Target, an HTH iclR-type domain-containing protein from Catenovulum (possibly one domain of it): MASNQIIRTLSAIELLAEHICHGISQAELARALGVQSTEAGRILANLMQAEWAEKTPHNNRLYRLTPRVGGLSHKVEHSLRVAREQLRQDASTYAGF

Starting design, a 74-residue minibinder: QSSIIKAAEKTLDDALNDLKNAVKDAKKNGGGGGGDGDDDDDVISILKYLAKNPEALAKLLAAYVALKKAEEES

The site was largely helical, comprising the target's N-terminal stretch around I6, I7 and L10, a patch from N46 to W52, and the more distal V76 and L80. Binder helices 1 and 3 met the N-terminal stretch, helix 2 lay across the patch, and helix 3 also reached W52, V76 and L80. All structures and changes in binding were computed from modelled interfaces, and none was measured. Substitutions always refer to the binder, and each round modified the best design so far.

Round 1 introduced D40W/L57I. Loop residue D40 had formed a salt bridge with target R42 and a hydrogen bond with N46, while L57 in helix 3 had touched target W52 and V76. The pair was disfavored by the calculation, and no reliable pose emerged. Lost polar contacts or a poorly fitting β-branched isoleucine could have been responsible.

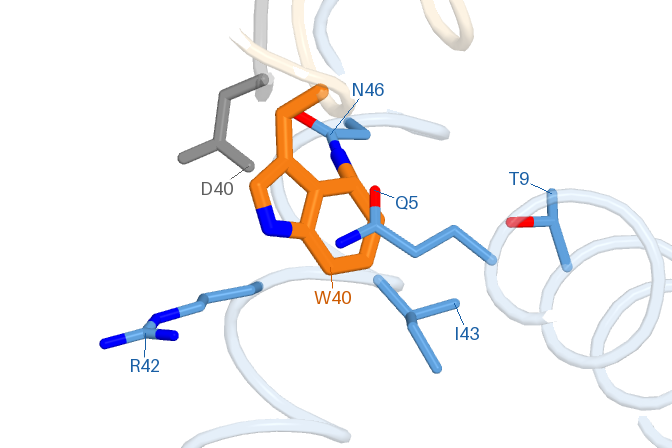
D40W near target Q5, T9, R42, I43 and N46, with the old side chain gray, the new one orange and target residues blue. These views use one predicted model apiece and draw its polar contacts as dashes; the text follows the consensus of the predictions, so the two can differ.

Round 2 tested L60N/K69F in helix 3, where L60 had rested on target L10 and K69 had no consistent partner. This was predicted to impair binding, and the placement became uncertain. Asparagine plausibly suited the nonpolar L10 surface poorly, although K69F may have contributed.

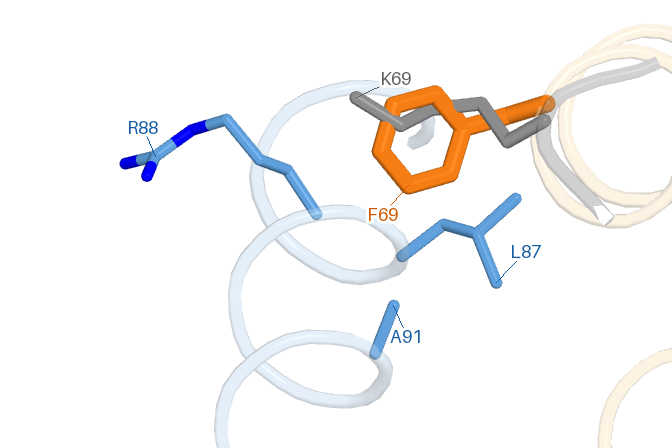
K69F near target L87, R88 and A91.

In round 3, I44V/K48I/L57W altered helix 2 residues lying against target N46, Q49 and A50 (I44) and A50 alone (K48), along with the leucine on W52 and V76. The modelled interface improved, and all three were retained. V44 and I48 kept their partners, whereas W57 added target L10 and I13, suggesting that the broad indole bridged neighboring hydrophobic surfaces. Binder L50 also gained target W52, and D40 lost N46.

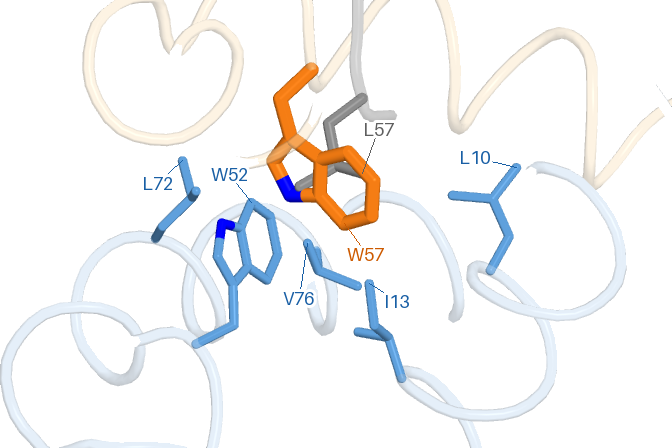
L57W with target L10, I13, W52, L72 and V76.

Round 4 combined L47I/W57M/L61M. Binder L47, in helix 2, had nestled among target T9, L47, A50 and W52, with a backbone hydrogen bond to W52. W57 had spanned the surfaces just described, and L61 had touched V76. The variant was much less likely to bind, by the model, and had no dependable pose. Reshaping position 47 while removing the indole probably disrupted central packing.

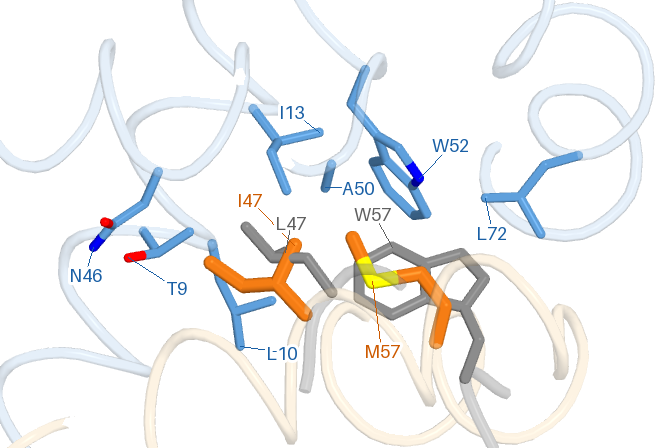
L47I and W57M near target T9, L10, I13, N46, A50, W52 and L72.

Round 5 made A51K/L61V, at residues adjoining target W52 and V76, respectively. The pair was predicted to be harmless but offered no gain, and was not kept. V61 still touched V76, and K51 added target V69, a salt bridge to E51 and a hydrogen bond to the A50 backbone. Such exposed polar contacts may barely repay the cost of shedding water.

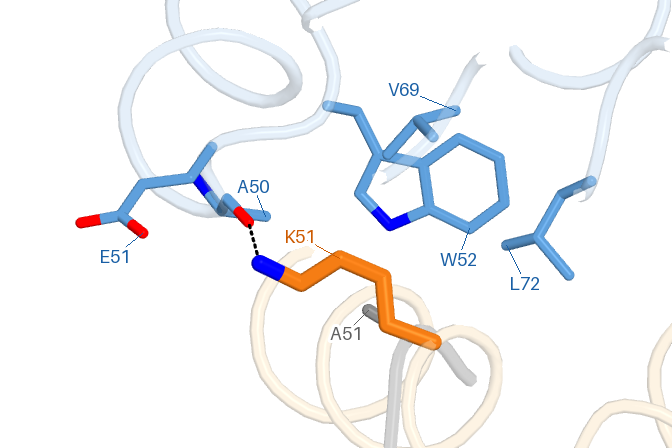
A51K with target A50, E51, W52, V69 and L72.

In round 6, I48V/K69P replaced residues then touching target A50 and L87, respectively. The modelled interface deteriorated. Both contacts persisted and binder D40 engaged target R42 and N46, but binder Y64 lost a hydrogen bond to target E14. Proline, which lacks a backbone amide hydrogen, may have disturbed helix 3.

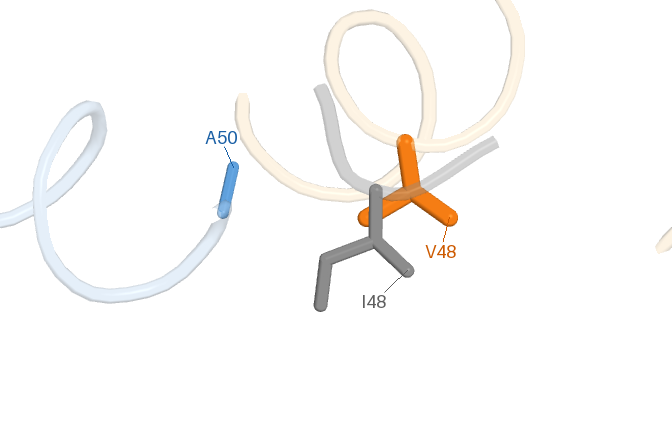
I48V beside target A50.

Round 7 brought I46K/L50P/E73D. In helix 2, I46 had contacted target I6 and L50 had contacted W52, while E73 in helix 3 had no regular partner. The calculation strongly disfavored the set and could not place it reliably. A charge beside I6 and a proline within an interface helix were both plausible causes.

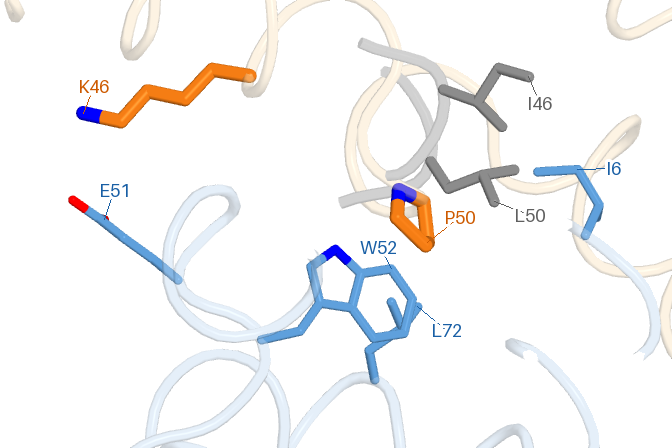
L50P and I46K, overlaid on the earlier design's pose, near target I6, E51, W52 and L72.

Round 8 examined D13S/V44D/A66V/K69R. V44 had sat against target N46, Q49 and A50, and K69 against L87, whereas D13 and A66 made no stable contact. Binding was predicted to be severely impaired, with no trustworthy pose. Partly burying a carboxylate against A50 seemed the likeliest cost.

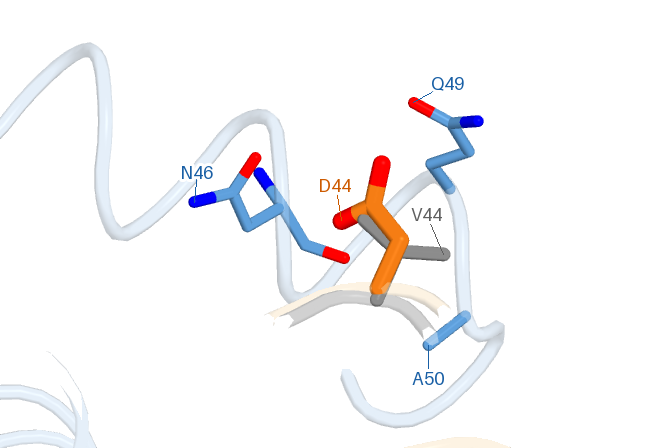
V44D, overlaid on the earlier design's pose, near target N46, Q49 and A50.

Round 9 introduced L12F/L50F/W57Y/E73A. L12 in helix 1 had touched target I7, L50 had touched W52, W57 had covered L10, I13, W52 and V76, and E73 had been free. The calculation was essentially indifferent, and the set was dropped. F12 added target I6 and L10, F50 stayed on W52, and Y57 exchanged L10 and I13 for L72. Gains at position 12 may have offset losses at 57.

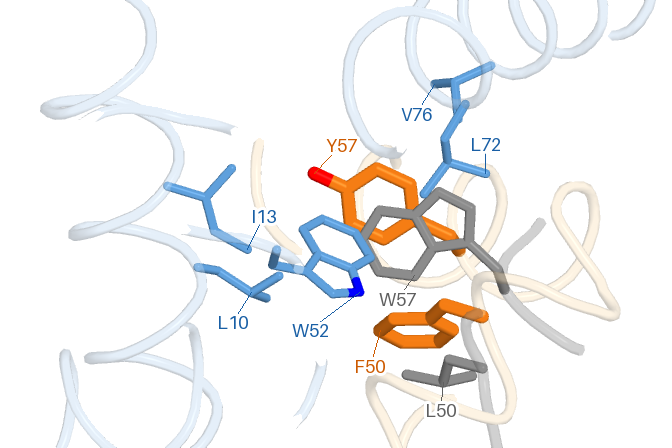
W57Y and L50F with target L10, I13, W52, L72 and V76.

In round 10, V43T/L47M/L61Y changed the helix 2 valine on target I6, T9 and N46, the leucine beside T9 and W52, and the leucine on V76. Predicted binding was about unchanged, so none was adopted. T43 kept I6 and hydrogen-bonded to target Q5, while Y61 only grazed E14. M47 preserved all the leucine's contacts except A50, suggesting that a flexible nonpolar chain could fill the same space.

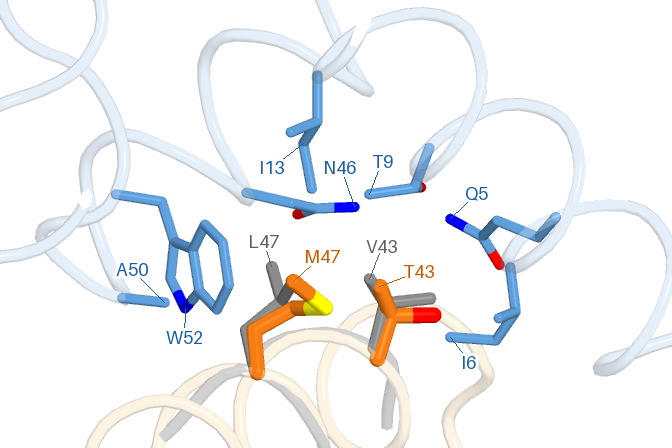
L47M and V43T with target Q5, I6, T9, I13, N46, A50 and W52.

Round 11 tested L16H/V43I/V65R. L16 in helix 1 had contacted target I6, V43 had contacted I6, T9 and N46, and V65 in helix 3 had brushed L80. The combination was predicted to be helpful and was carried forward. H16 kept I6, I43 added target Q5, and R65 formed a salt bridge with E14, which binder Y64 now leaned on instead of hydrogen-bonding. Fuller packing and charge pairing could each have helped.

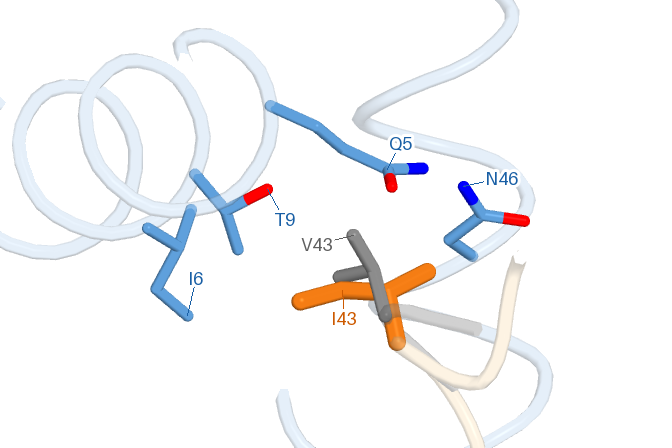
V43I with target Q5, I6, T9 and N46.

Round 12 applied L61F/Y64P to helix 3. L61 had by then only skimmed target E14, but Y64 had lain along L10, S11 and E14 and hydrogen-bonded to S11. The modelled interface deteriorated sharply, leaving no credible pose. Because position 61 had accommodated tyrosine, suspicion fell on the proline, which removed a ring and probably distorted the helix.

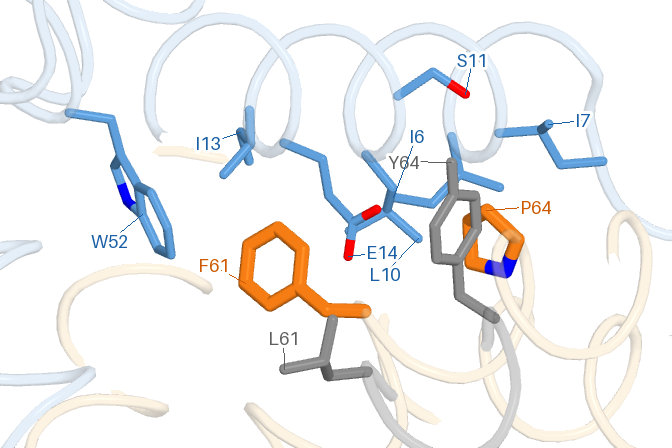
Y64P and L61F, overlaid on the earlier design's pose, near target I6, I7, L10, S11, I13, E14 and W52.

In round 13, L12F/A58M replaced a leucine touching target A2 and I7 and a helix 3 alanine in marginal contact with V76. This design was more likely to bind, by the model, and became the best so far. F12 covered target I6, I7 and L10, binder L60 gained I6, and M58 found no lasting partner. The phenyl ring, now present alongside W57, was the more plausible contributor.

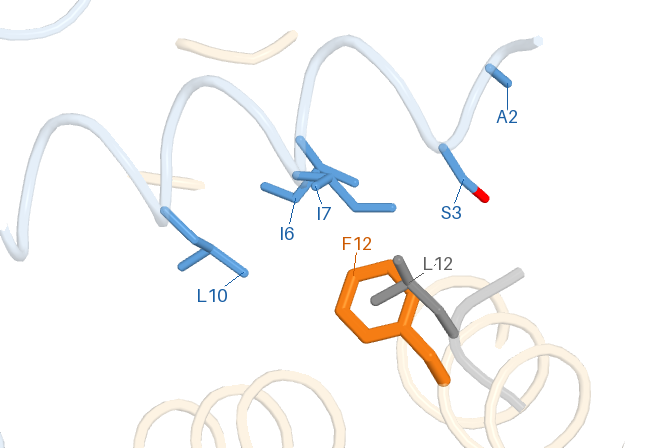
L12F with target A2, S3, I6, I7 and L10.

Round 14 combined F12A/I43V/L60Y/R65A. F12, I43 and L60 had all converged on target I6, F12 and L60 also shared L10, and R65 had paired with E14. The set was predicted to be very harmful, and its pose was unresolved. It shrank two nonpolar side chains, enlarged another and removed a salt bridge, so no single cause could be assigned.

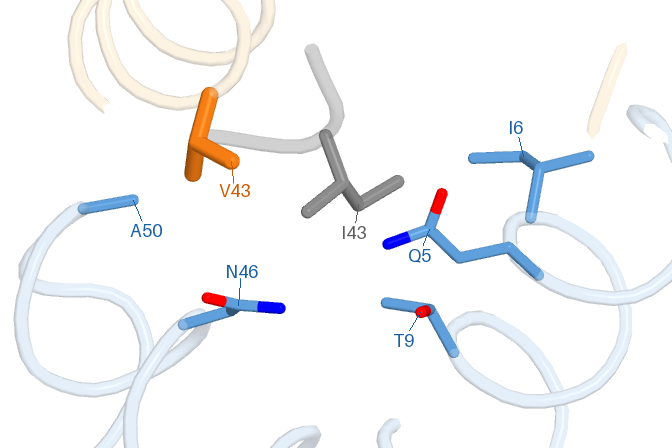
I43V, overlaid on the earlier design's pose, near target Q5, I6, T9, N46 and A50.

Round 15 made L47E/L60T/L61I/K68M. Binder L47 had occupied its pocket beside target W52, and L60 had covered I6 and L10. L61 had lightly touched E14, and K68 had skirted I7 and S11. The model judged binding far less likely and gave no secure placement. A charge in the largely nonpolar pocket was probably costly, as was perhaps the small, polar threonine.

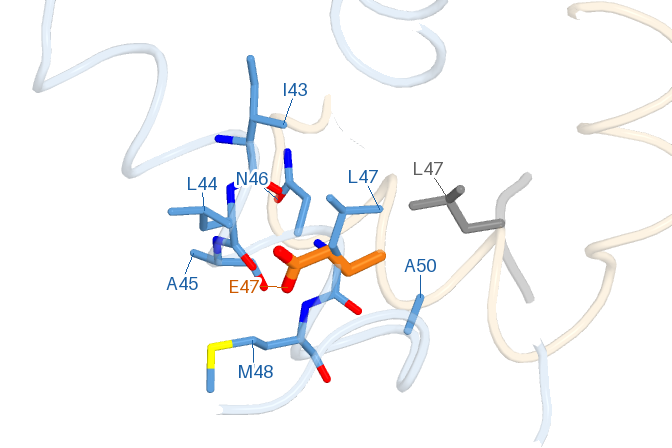
L47E, overlaid on the earlier design's pose, near target I43, L44, A45, N46, L47, M48 and A50.

In round 16, F12V/L47Q/L50V changed the ring on target I6, I7 and L10, the pocket leucine, and a leucine at the fringe of W52 and L72. The variant was heavily disfavored by the calculation and lacked a convincing pose. Glutamine resembles the tolerated methionine in size, so its polarity was a likely liability, alongside the lost ring.

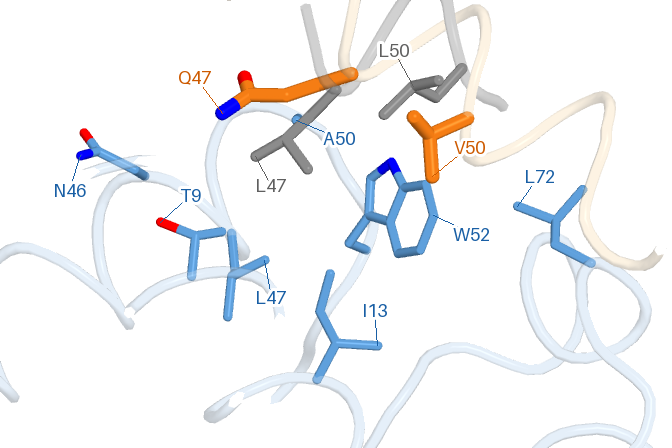
L47Q and L50V, overlaid on the earlier design's pose, near target T9, I13, N46, L47, A50, W52 and L72.

Round 17 examined H16T/A51V/M58L/Y64W. H16 had touched target I6, A51 had touched W52, and M58 had been unengaged. Y64 had contacted L10 and E14 and hydrogen-bonded to S11. The changes were predicted to impair binding. T16 and V51 kept their partners, L58 reached target V76 and L80, and W64 added I7 and hydrogen-bonded to E14 instead. Binder F12 and L60 both lost I6, although binder I46 regained it, hinting that nearby packing had been disturbed.

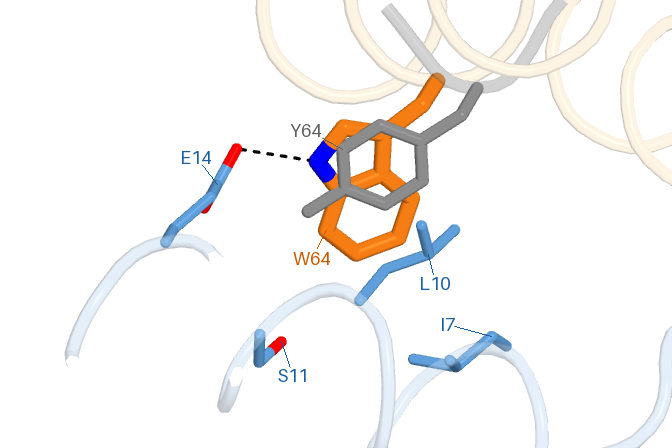
Y64W with target I7, L10, S11 and E14.

Round 18 introduced H16L/K28N/V44L/L47I. H16 had adjoined target I6, K28 in helix 1 had been free, V44 had met N46, Q49 and A50, and binder L47 had filled its pocket. The modelled interface deteriorated greatly, and the pose shifted. L16 added target S3, but I47 retained only W52, L44 and I48 lost A50, and I43 lost T9 and N46. As in round 4, isoleucine may have fitted position 47 poorly, here possibly compounded by the larger L44.

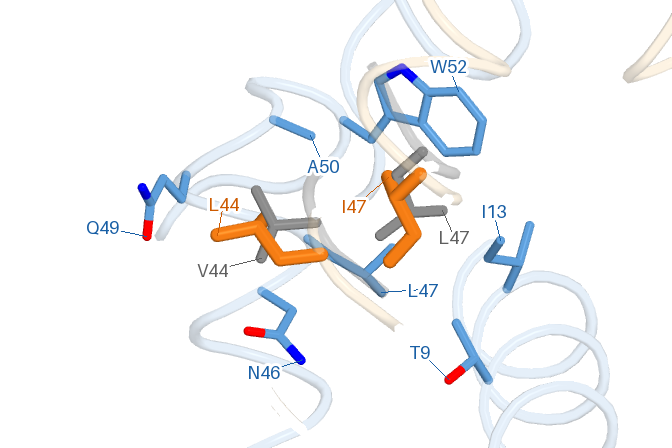
L47I and V44L with target T9, I13, N46, L47, Q49, A50 and W52.

Round 19 tested K6R/T11N/I48R/E55F, of which only I48, on target A50, had made a consistent contact. The set was favored by the calculation and retained. R48 kept A50 and hydrogen-bonded to the Q49 backbone, while F55 in helix 3 reached target V76 and L80. R6 and N11 remained unengaged, but binder E9 gained target M1, and H16 hydrogen-bonded to S3. Extending the interface at its edges probably accounted for the gain.

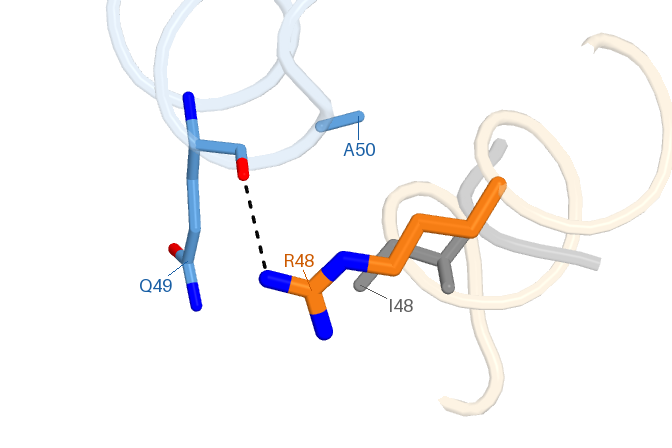
I48R with target Q49 and A50.

The best design overall came from round 19 and carried K6R/T11N/L12F/L16H/V43I/I44V/I48R/E55F/L57W/A58M/V65R. It had a confidently modelled interface and was predicted to bind far better than the starting design.

Final design: QSSIIRAAEKNFDDAHNDLKNAVKDAKKNGGGGGGDGDDDDDIVSILRYLAKNPFAWMKLLAAYRALKKAEEES

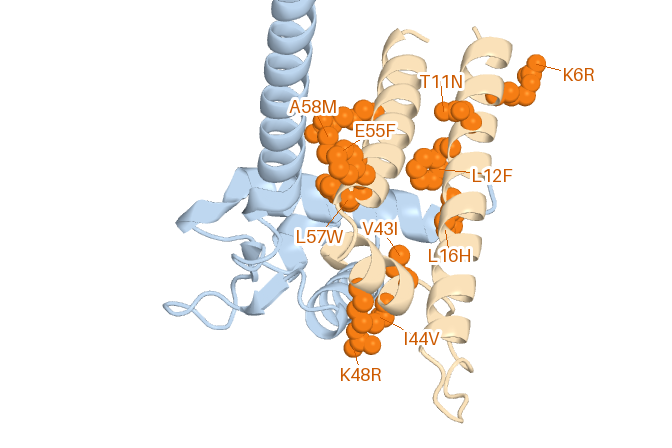
The final complex, with the target pale blue, the binder pale orange and side chains that differ from the start as orange spheres.

Overall, the predictions favored broad nonpolar coverage of target I6, L10 and W52, bordered by polar contacts, although no substitution was tested alone. On binder helix 2, they favored leucine at 47, with methionine tolerated, flanked by isoleucine at 43 and a compact valine at 44. They also favored aromatic rings at binder positions 12 (on target I6, I7 and L10), 57 (on L10, I13 and W52) and 55 (on V76 and L80), with leucine kept at 60 and tyrosine at 64. At the rim, the preferred design paired binder H16 with target S3, R48 with the Q49 backbone and R65 with E14, whereas position 61 accepted both valine and tyrosine.

The calculation disfavored variants with polar, charged or β-branched residues at binder position 47, aspartate at 44, small side chains at 12, replacements for L60, or proline within the interface helices. Additional contacts alone did not ensure better predicted binding, and the gains generally came when the central hydrophobic packing was preserved.